The target is the PTS system lactose/cellobiose-family transporter subunit IIB.

Target sequence: MNILLVCANGASTGVLVEKMKNFCSEHEKLKTKTINIEATSFENLKSYIQANDTDVVLVAPQIRFKEDDVVEACKNYKIAVGLIDTKHYGRMDAPSVMKSAIELYKNR

Starting antibody Fv, numbered sequentially along each chain: VH: QVQLVQSGAEVKKPGASVKVSCKASGYTFTDYEINWVRQATGQGLEWMGWIDPDNGNTGYAQKFQGRVTMTRNTSISTAYMELSSLRSEDTAVYYCARTYFDKYGAAFDYWGQGTTVTVSS VL: QSVLTQPPSVSAAPGQKVTISCSGSSSLLGANMVSWYQQLPGTAPKLLIYDDNKRPSGIPDRFSGSKSGTSATLGITGLQTGDEADYYCGTFDFVVGLGFVFGGGTKLTVL

The two are predicted to dock like this:
């Protein structure tokens, strides 16, 4: 499963990505699965998904006004798009963000 | 009716500790964060930190790191803030506030009445 | 450290309109939603505006919020003597401490 977080800049989202990777490496069911987690800017989204297999795109709450543009950029791919819950993002709640990504992946 | 009721006023000496309580009613206590905010006389609002009552996780403003402890007791829907090594500049009104998160942002939608803490030598 | 800047005071006559500004960096105000709080003398703060421009139930529509770029604005029309209070803007600070940041506050005097 390939997860991409889309943000305005990488600083805060980079911390969340690292926490998500750590959660997956320590989780009994997830540590045995191939899960890739990366971040990119909205400006780089199209080039990223053209070059890399992507299953789920998570939109940071600071760029929520771009969510429709993210959906449009992903429309010709089998990619589920969702908004990261503000509380989960603001509190770096990696388990909750991973749960949302898995739910999006299952329903695509 | 959402309500946050705080403990009564405290008078402390420098070097002591104070523990303020905040009892919630009218909603599911574990569904919302509690944040703590203080205000010295004639001054603005100063954010101190947060607690998630569901899991007990906390985050503190750097200024208070090492002196503040936020806890909760979910069986009585009560949050606590303890500030140690008190100084005269800690004299303030201390508020608890319920934090509302939506998909877009956060705000403090309900506030306790405030607890006056006076630190005097 | 990120700072939200408000004018220290504003004044207007009853029935008039007033605006209160809140300025910050693009990483703070441009990226995040703003909330506004009213503090009447001797009372706890009360939420007036959330998500830049939304009113909670019970807040009259003469209170309004807007945000453009790095500036947020609270608007109050039909001023009443009961509106005399301190007003604070606030938002998350994802750069420092992942915490909440208040503006310095604005005292509104209704003359």
């Amino acid at each position: 499963m390939n997860i991409l977080l889309v943000c305005a800049n990488g600083a805060s989202t980079g911390v969340l990505v690292e926490k998500m990777k750590n959660f997956c490496s320590e989780h009994e069911k997830l540590k045995t699965k191939t899960i890739n987690i990366e971040a990119t800017s909205f400006e780089n989204l199209k080039s990223y998904i053209q070059a890399n297999d992507t299953d789920v795109v998570l939109v940071a709450p600071q760029i929520r006004f771009k969510e429709d543009d993210v959906v449009e950029a992903c429309k010709n791919y089998k990619i589920a798009v969702g908004l990261i819950d503000t509380k989960h993002y603001g509190r770096m709640d990696a388990p909750s963000v991973m749960k949302s990504a898995i739910e999006l992946y299952k329903n695509r | 009716q959402v309500q946050l009721v705080q403990s009564g006023a405290e008078v402390k000496k420098p070097g002591a500790s104070v523990k303020v309580s905040c009892k919630a009613s009218g909603y599911t206590f574990t569904d919302y964060e509690i944040n703590w905010v203080r205000q010295a006389t004639g001054q603005g609002l100063e954010w101190m930190g947060w607690i998630d009552p569901d899991n007990g996780n906390t985050g503190y403003a750097q200024k208070f790191q090492g002196r503040v402890t936020m806890t909760r007791n979910t069986s009585i829907s009560t949050a606590y803030m303890e500030l140690s090594s008190l100084r005269s500049e800690d004299t303030a009104v201390y508020y608890c506030a319920r934090t509302y998160f939506d998909k877009y942002g956060a705000a403090f939608d309900y506030w306790g009445q405030g607890t006056t803490v006076t630190v005097s030598s | 450290q990120s700072v939200l800047t408000q004018p220290p005071s504003v004044s207007a006559a009853p029935g008039q309109k007033v605006t209160i500004s809140c300025s910050g960096s693009s990483s703070l105000l441009g990226a995040n939603m703003v909330s506004w709080y009213q503090q009447l003398p001797g009372t706890a703060p009360k939420l007036l505006i959330y998500d830049d421009n939304k009113r909670p139930s019970g807040i009259p529509d003469r209170f309004s919020g807007s945000k453009s770029g790095t500036s947020a604005t609270l608007g109050i029309t039909g001023l009443q003597t009961g509106d005399e209070a301190d007003y604070y803007c606030g938002t998350f600070d994802f750069v420092v401490g992942l915490g909440f940041v208040f503006g310095g506050g604005t005292k509104l005097t209704v003359l």

All structures and effects on binding here are computed predictions, not measurements.

The first candidate carries H:E33L (H: and L: mark the antibody's heavy and light chains; target residues have no prefix) and is predicted to diminish binding. In the starting design, H:Glu33 of CDR-H1 lies against the helical residues Lys87 and Arg91 and forms a salt bridge with Arg91. The leucine variant yields no reliable pose, but leucine cannot pair with a positive charge, so the missing carboxylate is the likely cost.

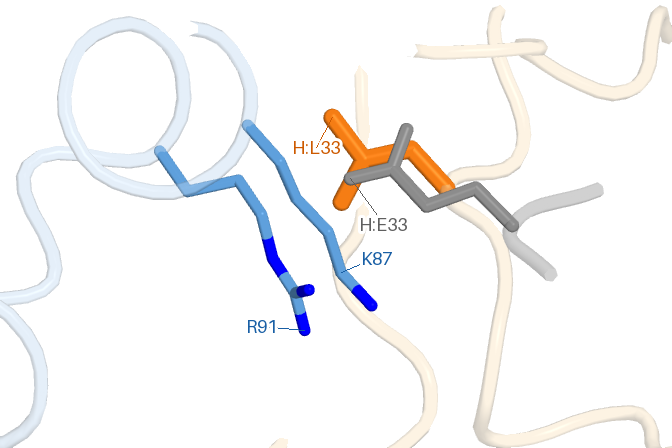
H:E33L beside Lys87 and Arg91, with the old side chain in gray, the new one in orange and target residues in blue. Each close-up shows one of several predicted models, with close polar atoms joined by dashes; the text goes by what most predictions agree on, which may be fewer bonds.

H:F101Y, in CDR-H3, underperforms the starting design in silico. H:Phe101 rests on Thr86 and Lys87, whereas the tyrosine cannot be placed with confidence. The only addition is a hydroxyl, which may be awkward to bury here.

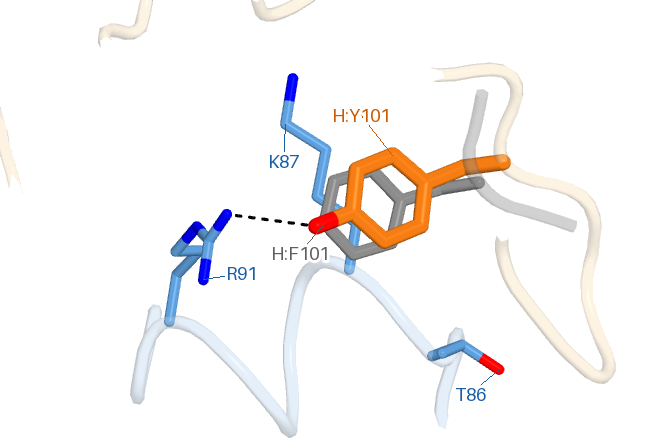
H:F101Y with the target's Thr86, Lys87 and Arg91.

At the same position, H:F101G is computed to be strongly unfavorable. Glycine removes the ring that covers Thr86 and Lys87, and no dependable complex emerges. Lost packing and a floppier loop could both contribute.

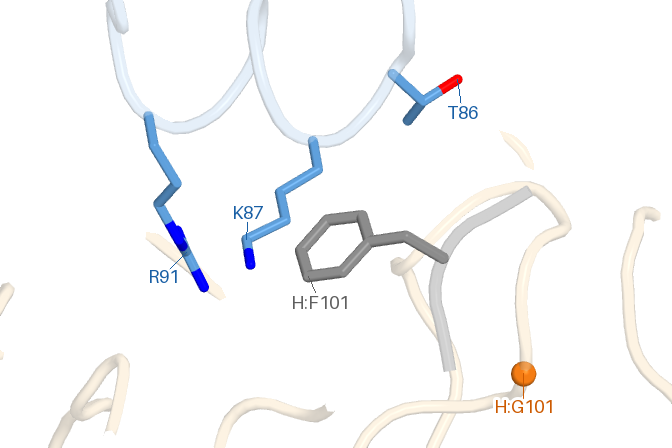
H:F101G laid onto the starting pose, near the target's Thr86, Lys87 and Arg91.

For H:W50Q, in CDR-H2, the predicted effect is sharply negative. H:Trp50 lies against Arg91, and an indole offers the broad, electron-rich face that suits an arginine. Glutamine probably cannot replace that surface, although its own placement is uncertain.

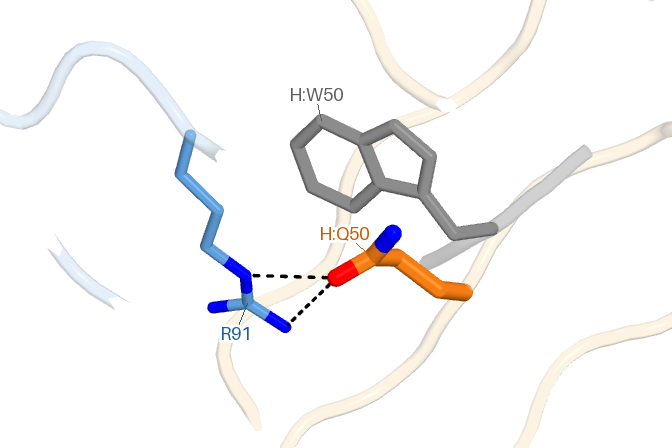
H:W50Q next to the target's Arg91.

The next candidate pairs H:F101L with H:K103S and underperforms badly in silico. Besides the phenylalanine's packing, it puts at stake the contact of H:Lys103 with the strand residue Leu83 and its backbone hydrogen bond to Thr86. Both CDR-H3 side chains shrink, but the pose is unreliable and the loss cannot be divided between them. The starting design remains the running best.

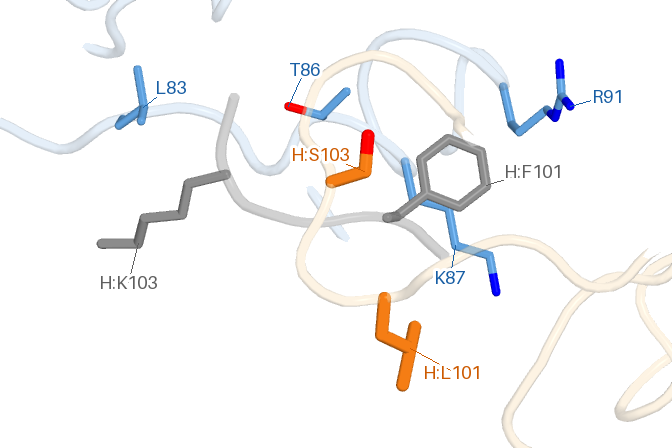
H:F101L and H:K103S laid onto the starting pose, with the target's Leu83, Thr86, Lys87 and Arg91.

H:F101W is predicted to boost binding greatly and becomes the running best. Tryptophan keeps the contacts with Thr86 and Lys87 and also reaches Arg91, suggesting that the larger ring covers this helix more fully. The light chain adjusts too: L:Phe92 meets Gly90, and L:Val95 forms main-chain hydrogen bonds with the backbone of Ala11 and Ser12. Those gains apparently outweigh losing the H:Lys103 hydrogen bond to Thr86 and the packing of L:Ala31 against Gln62.

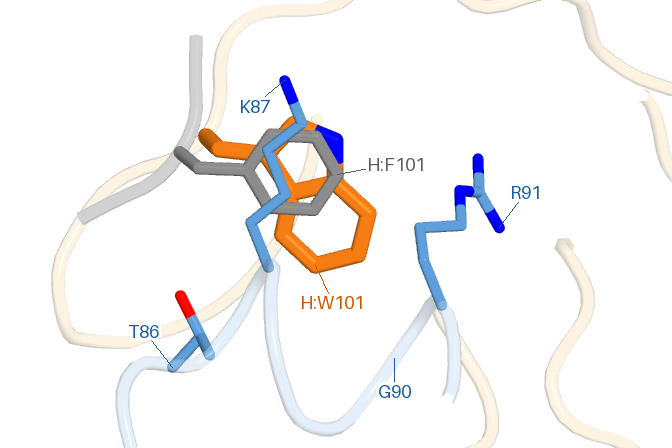
H:F101W among the target's Thr86, Lys87, Gly90 and Arg91.

On this new background, H:W101Q is computed to be highly unfavorable. The ring spanning Thr86, Lys87 and Arg91 gives way to a flexible amide, with no trustworthy pose. Glutamine can donate a hydrogen bond as indole does, so the tryptophan's value more plausibly lies in its large, flat surface.

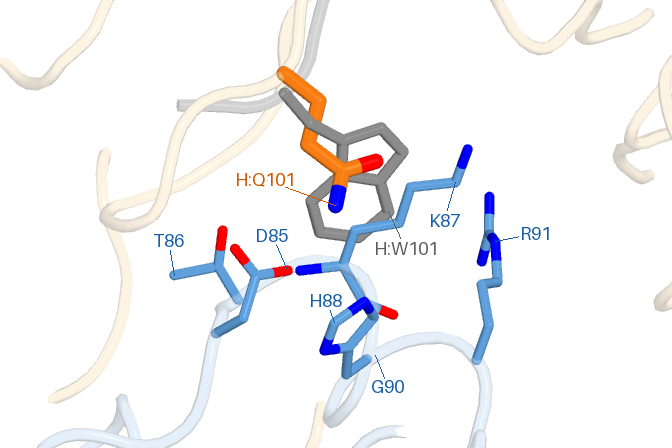
H:W101Q laid onto the earlier pose, with the target's Asp85, Thr86, Lys87, His88, Gly90 and Arg91.

Combining H:W101Y with L:M33V has a strongly negative predicted effect. L:Met33, in CDR-L1, only grazes Arg64 in the running best, while the tryptophan packs broadly; neither replacement can be located reliably. The earlier tyrosine result makes H:W101Y the natural suspect, but the valine's share is unknown.

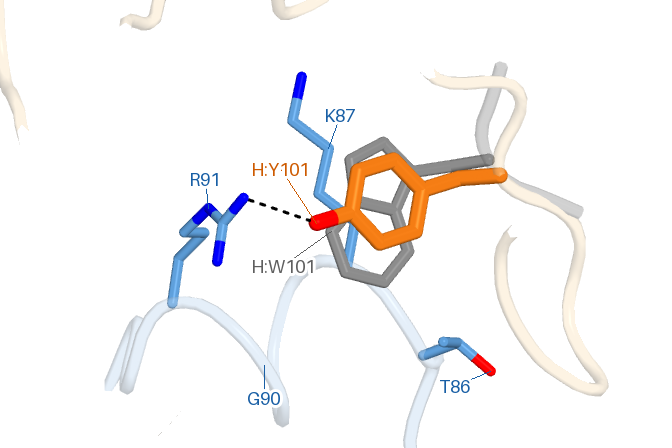
H:W101Y with the target's Thr86, Lys87, Gly90 and Arg91.

H:W50S underperforms the running best in silico. Where tryptophan leans on Arg91, serine makes no persistent contact with the target. The salt bridge from H:Asp52 to Lys87 also disappears, as does the contact between H:Trp101 and Arg91. H:Trp50 therefore seems to help organize the neighboring interface.

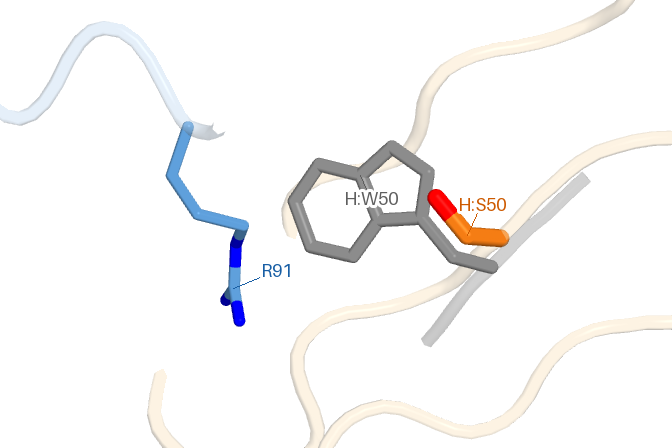
H:W50S beside the target's Arg91.

H:E33P is predicted to diminish binding severely. Like leucine, proline removes the acid that pairs with Arg91, and again the complex is poorly defined. Proline also restricts the backbone and lacks an amide hydrogen, which may distort CDR-H1.

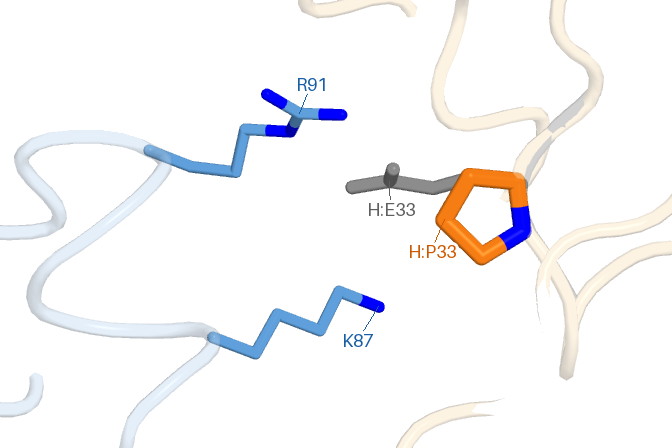
H:E33P laid onto the earlier pose, near the target's Lys87 and Arg91.

In CDR-L1, L:A31T is computed to be roughly neutral and is not carried forward. Alanine only brushes Gln62 and Arg64, while threonine settles against Gln62. There seems to be room for a slightly larger side chain, with no evident reward for filling it.

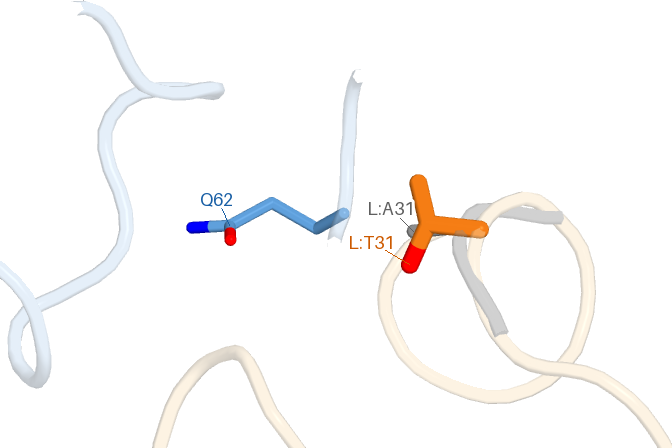
L:A31T next to the target's Gln62.

Together, H:D102T and L:V95G outperform the running best in silico, and both are kept. H:Thr102 makes the same backbone hydrogen bond to Thr86 as the aspartate. In CDR-L3, L:Gly95 gives up valine's packing against Gln62 but retains the main-chain bonds to Ala11 and Ser12. Meanwhile, L:Ala31 gains packing with Gln62 and a backbone hydrogen bond to Arg64, and L:Met33 closes onto Arg64. Removing the valine may let the light chain sit closer, but removing the aspartate's charge could also matter, and neither mutation is tested alone.

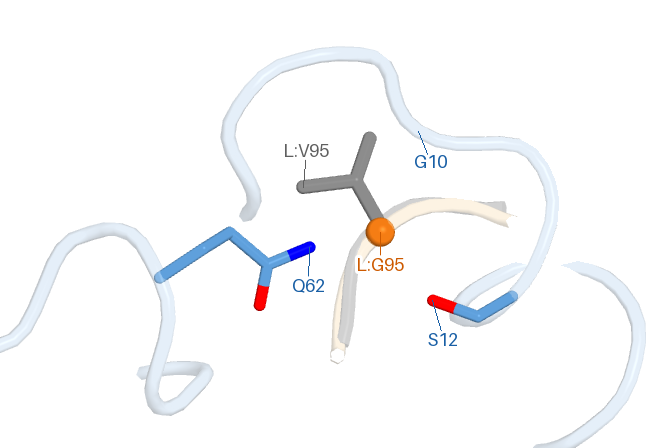
L:V95G with the target's Gly10, Ser12 and Gln62.

The predicted effect of L:L98F, also in CDR-L3, is strongly negative. Leucine touches Ser12 and Met92; phenylalanine keeps these and adds Tyr89 and Gly90. However, the bond between the backbones of L:Gly95 and Ser12 is lost. The bulkier ring may wedge the loop out of position, a cost that extra contacts need not repay.

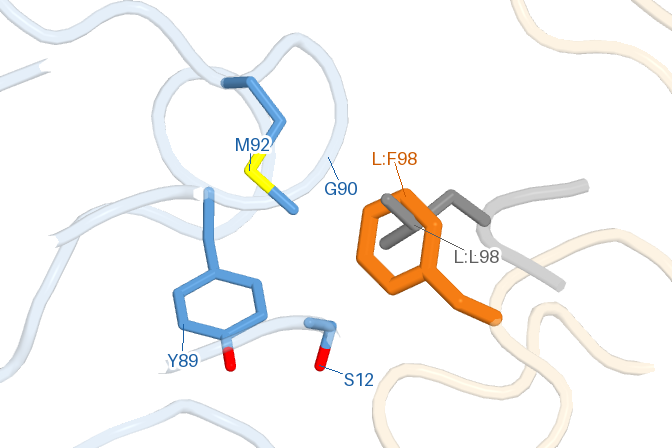
L:L98F among the target's Ser12, Tyr89, Gly90 and Met92.

H:T99L, at the base of CDR-H3, is computed to be favorable and joins the running best. Threonine has no lasting target contact, and leucine only just reaches Arg91. The clearer changes are nearby: H:Trp101 now packs against Gly90, L:Phe92 meets Arg91, and L:Leu98 gains a backbone hydrogen bond to Arg91. The leucine probably acts indirectly, as hydrophobic support for residues that face the target.

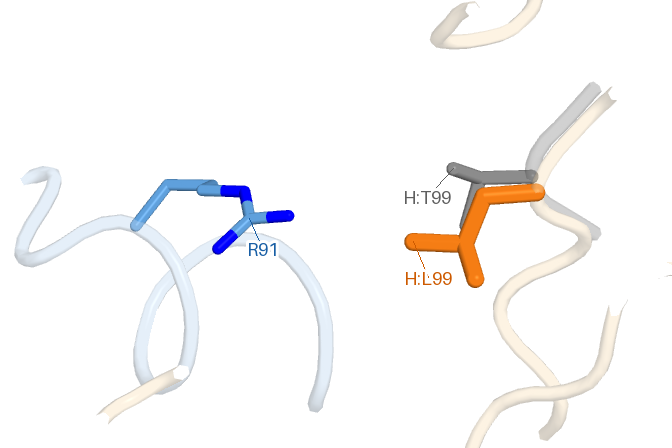
H:T99L near the target's Arg91.

A candidate with H:T102Y and L:G95S is predicted to diminish binding substantially and is set aside. The backbone hydrogen bonds to Thr86, Ala11 and Ser12 all persist, so the contacts do not explain the drop, and neither mutation can be singled out.

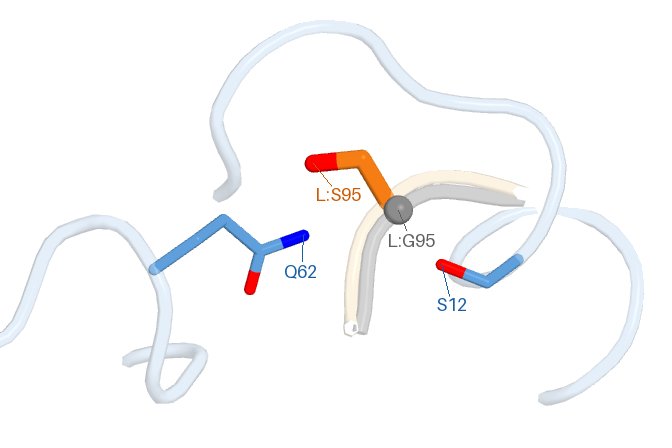
L:G95S with the target's Ser12 and Gln62.

The overall best design carries H:T99L, H:F101W, H:D102T and L:V95G. It far outperforms the starting design in silico, and its interface is predicted with confidence.

Its sequence is: VH: QVQLVQSGAEVKKPGASVKVSCKASGYTFTDYEINWVRQATGQGLEWMGWIDPDNGNTGYAQKFQGRVTMTRNTSISTAYMELSSLRSEDTAVYYCARLYWTKYGAAFDYWGQGTTVTVSS VL: QSVLTQPPSVSAAPGQKVTISCSGSSSLLGANMVSWYQQLPGTAPKLLIYDDNKRPSGIPDRFSGSKSGTSATLGITGLQTGDEADYYCGTFDFGVGLGFVFGGGTKLTVL

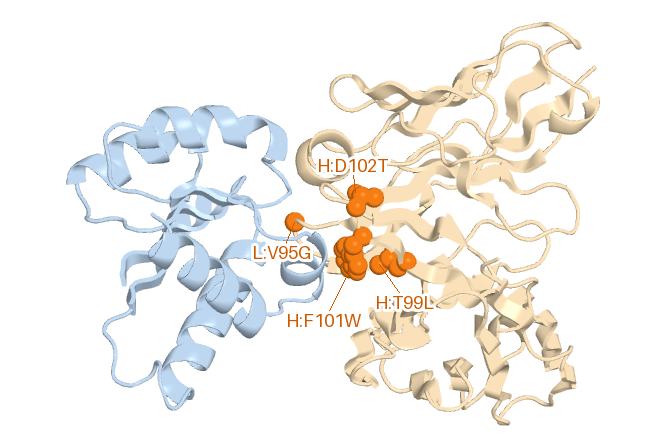
The whole final complex, with the target in pale blue, the binder in pale orange and side chains that differ from the start as orange spheres.

The predictions favor a binder that encloses the target's helix from Thr86 to Arg91, with particular attention to Arg91. That means an acid at H:33 for the salt bridge, tryptophans at H:50 and H:101 for broad packing, and a supporting leucine at H:99. Alongside, H:Lys103 and H:Tyr104 cover Leu83, CDR-L1 meets Gln62 and Arg64, and L:Phe94, never varied, spans Pro61, Gln62, Thr86, Tyr89 and Gly90. Positions H:102 and L:95 work through backbone hydrogen bonds, to Thr86 and to Ala11 and Ser12 respectively, and threonine with glycine is the best pairing tried. The predictions argue against removing the H:33 acid, shrinking either tryptophan, combining H:Tyr102 with L:Ser95, or enlarging L:Leu98 to phenylalanine.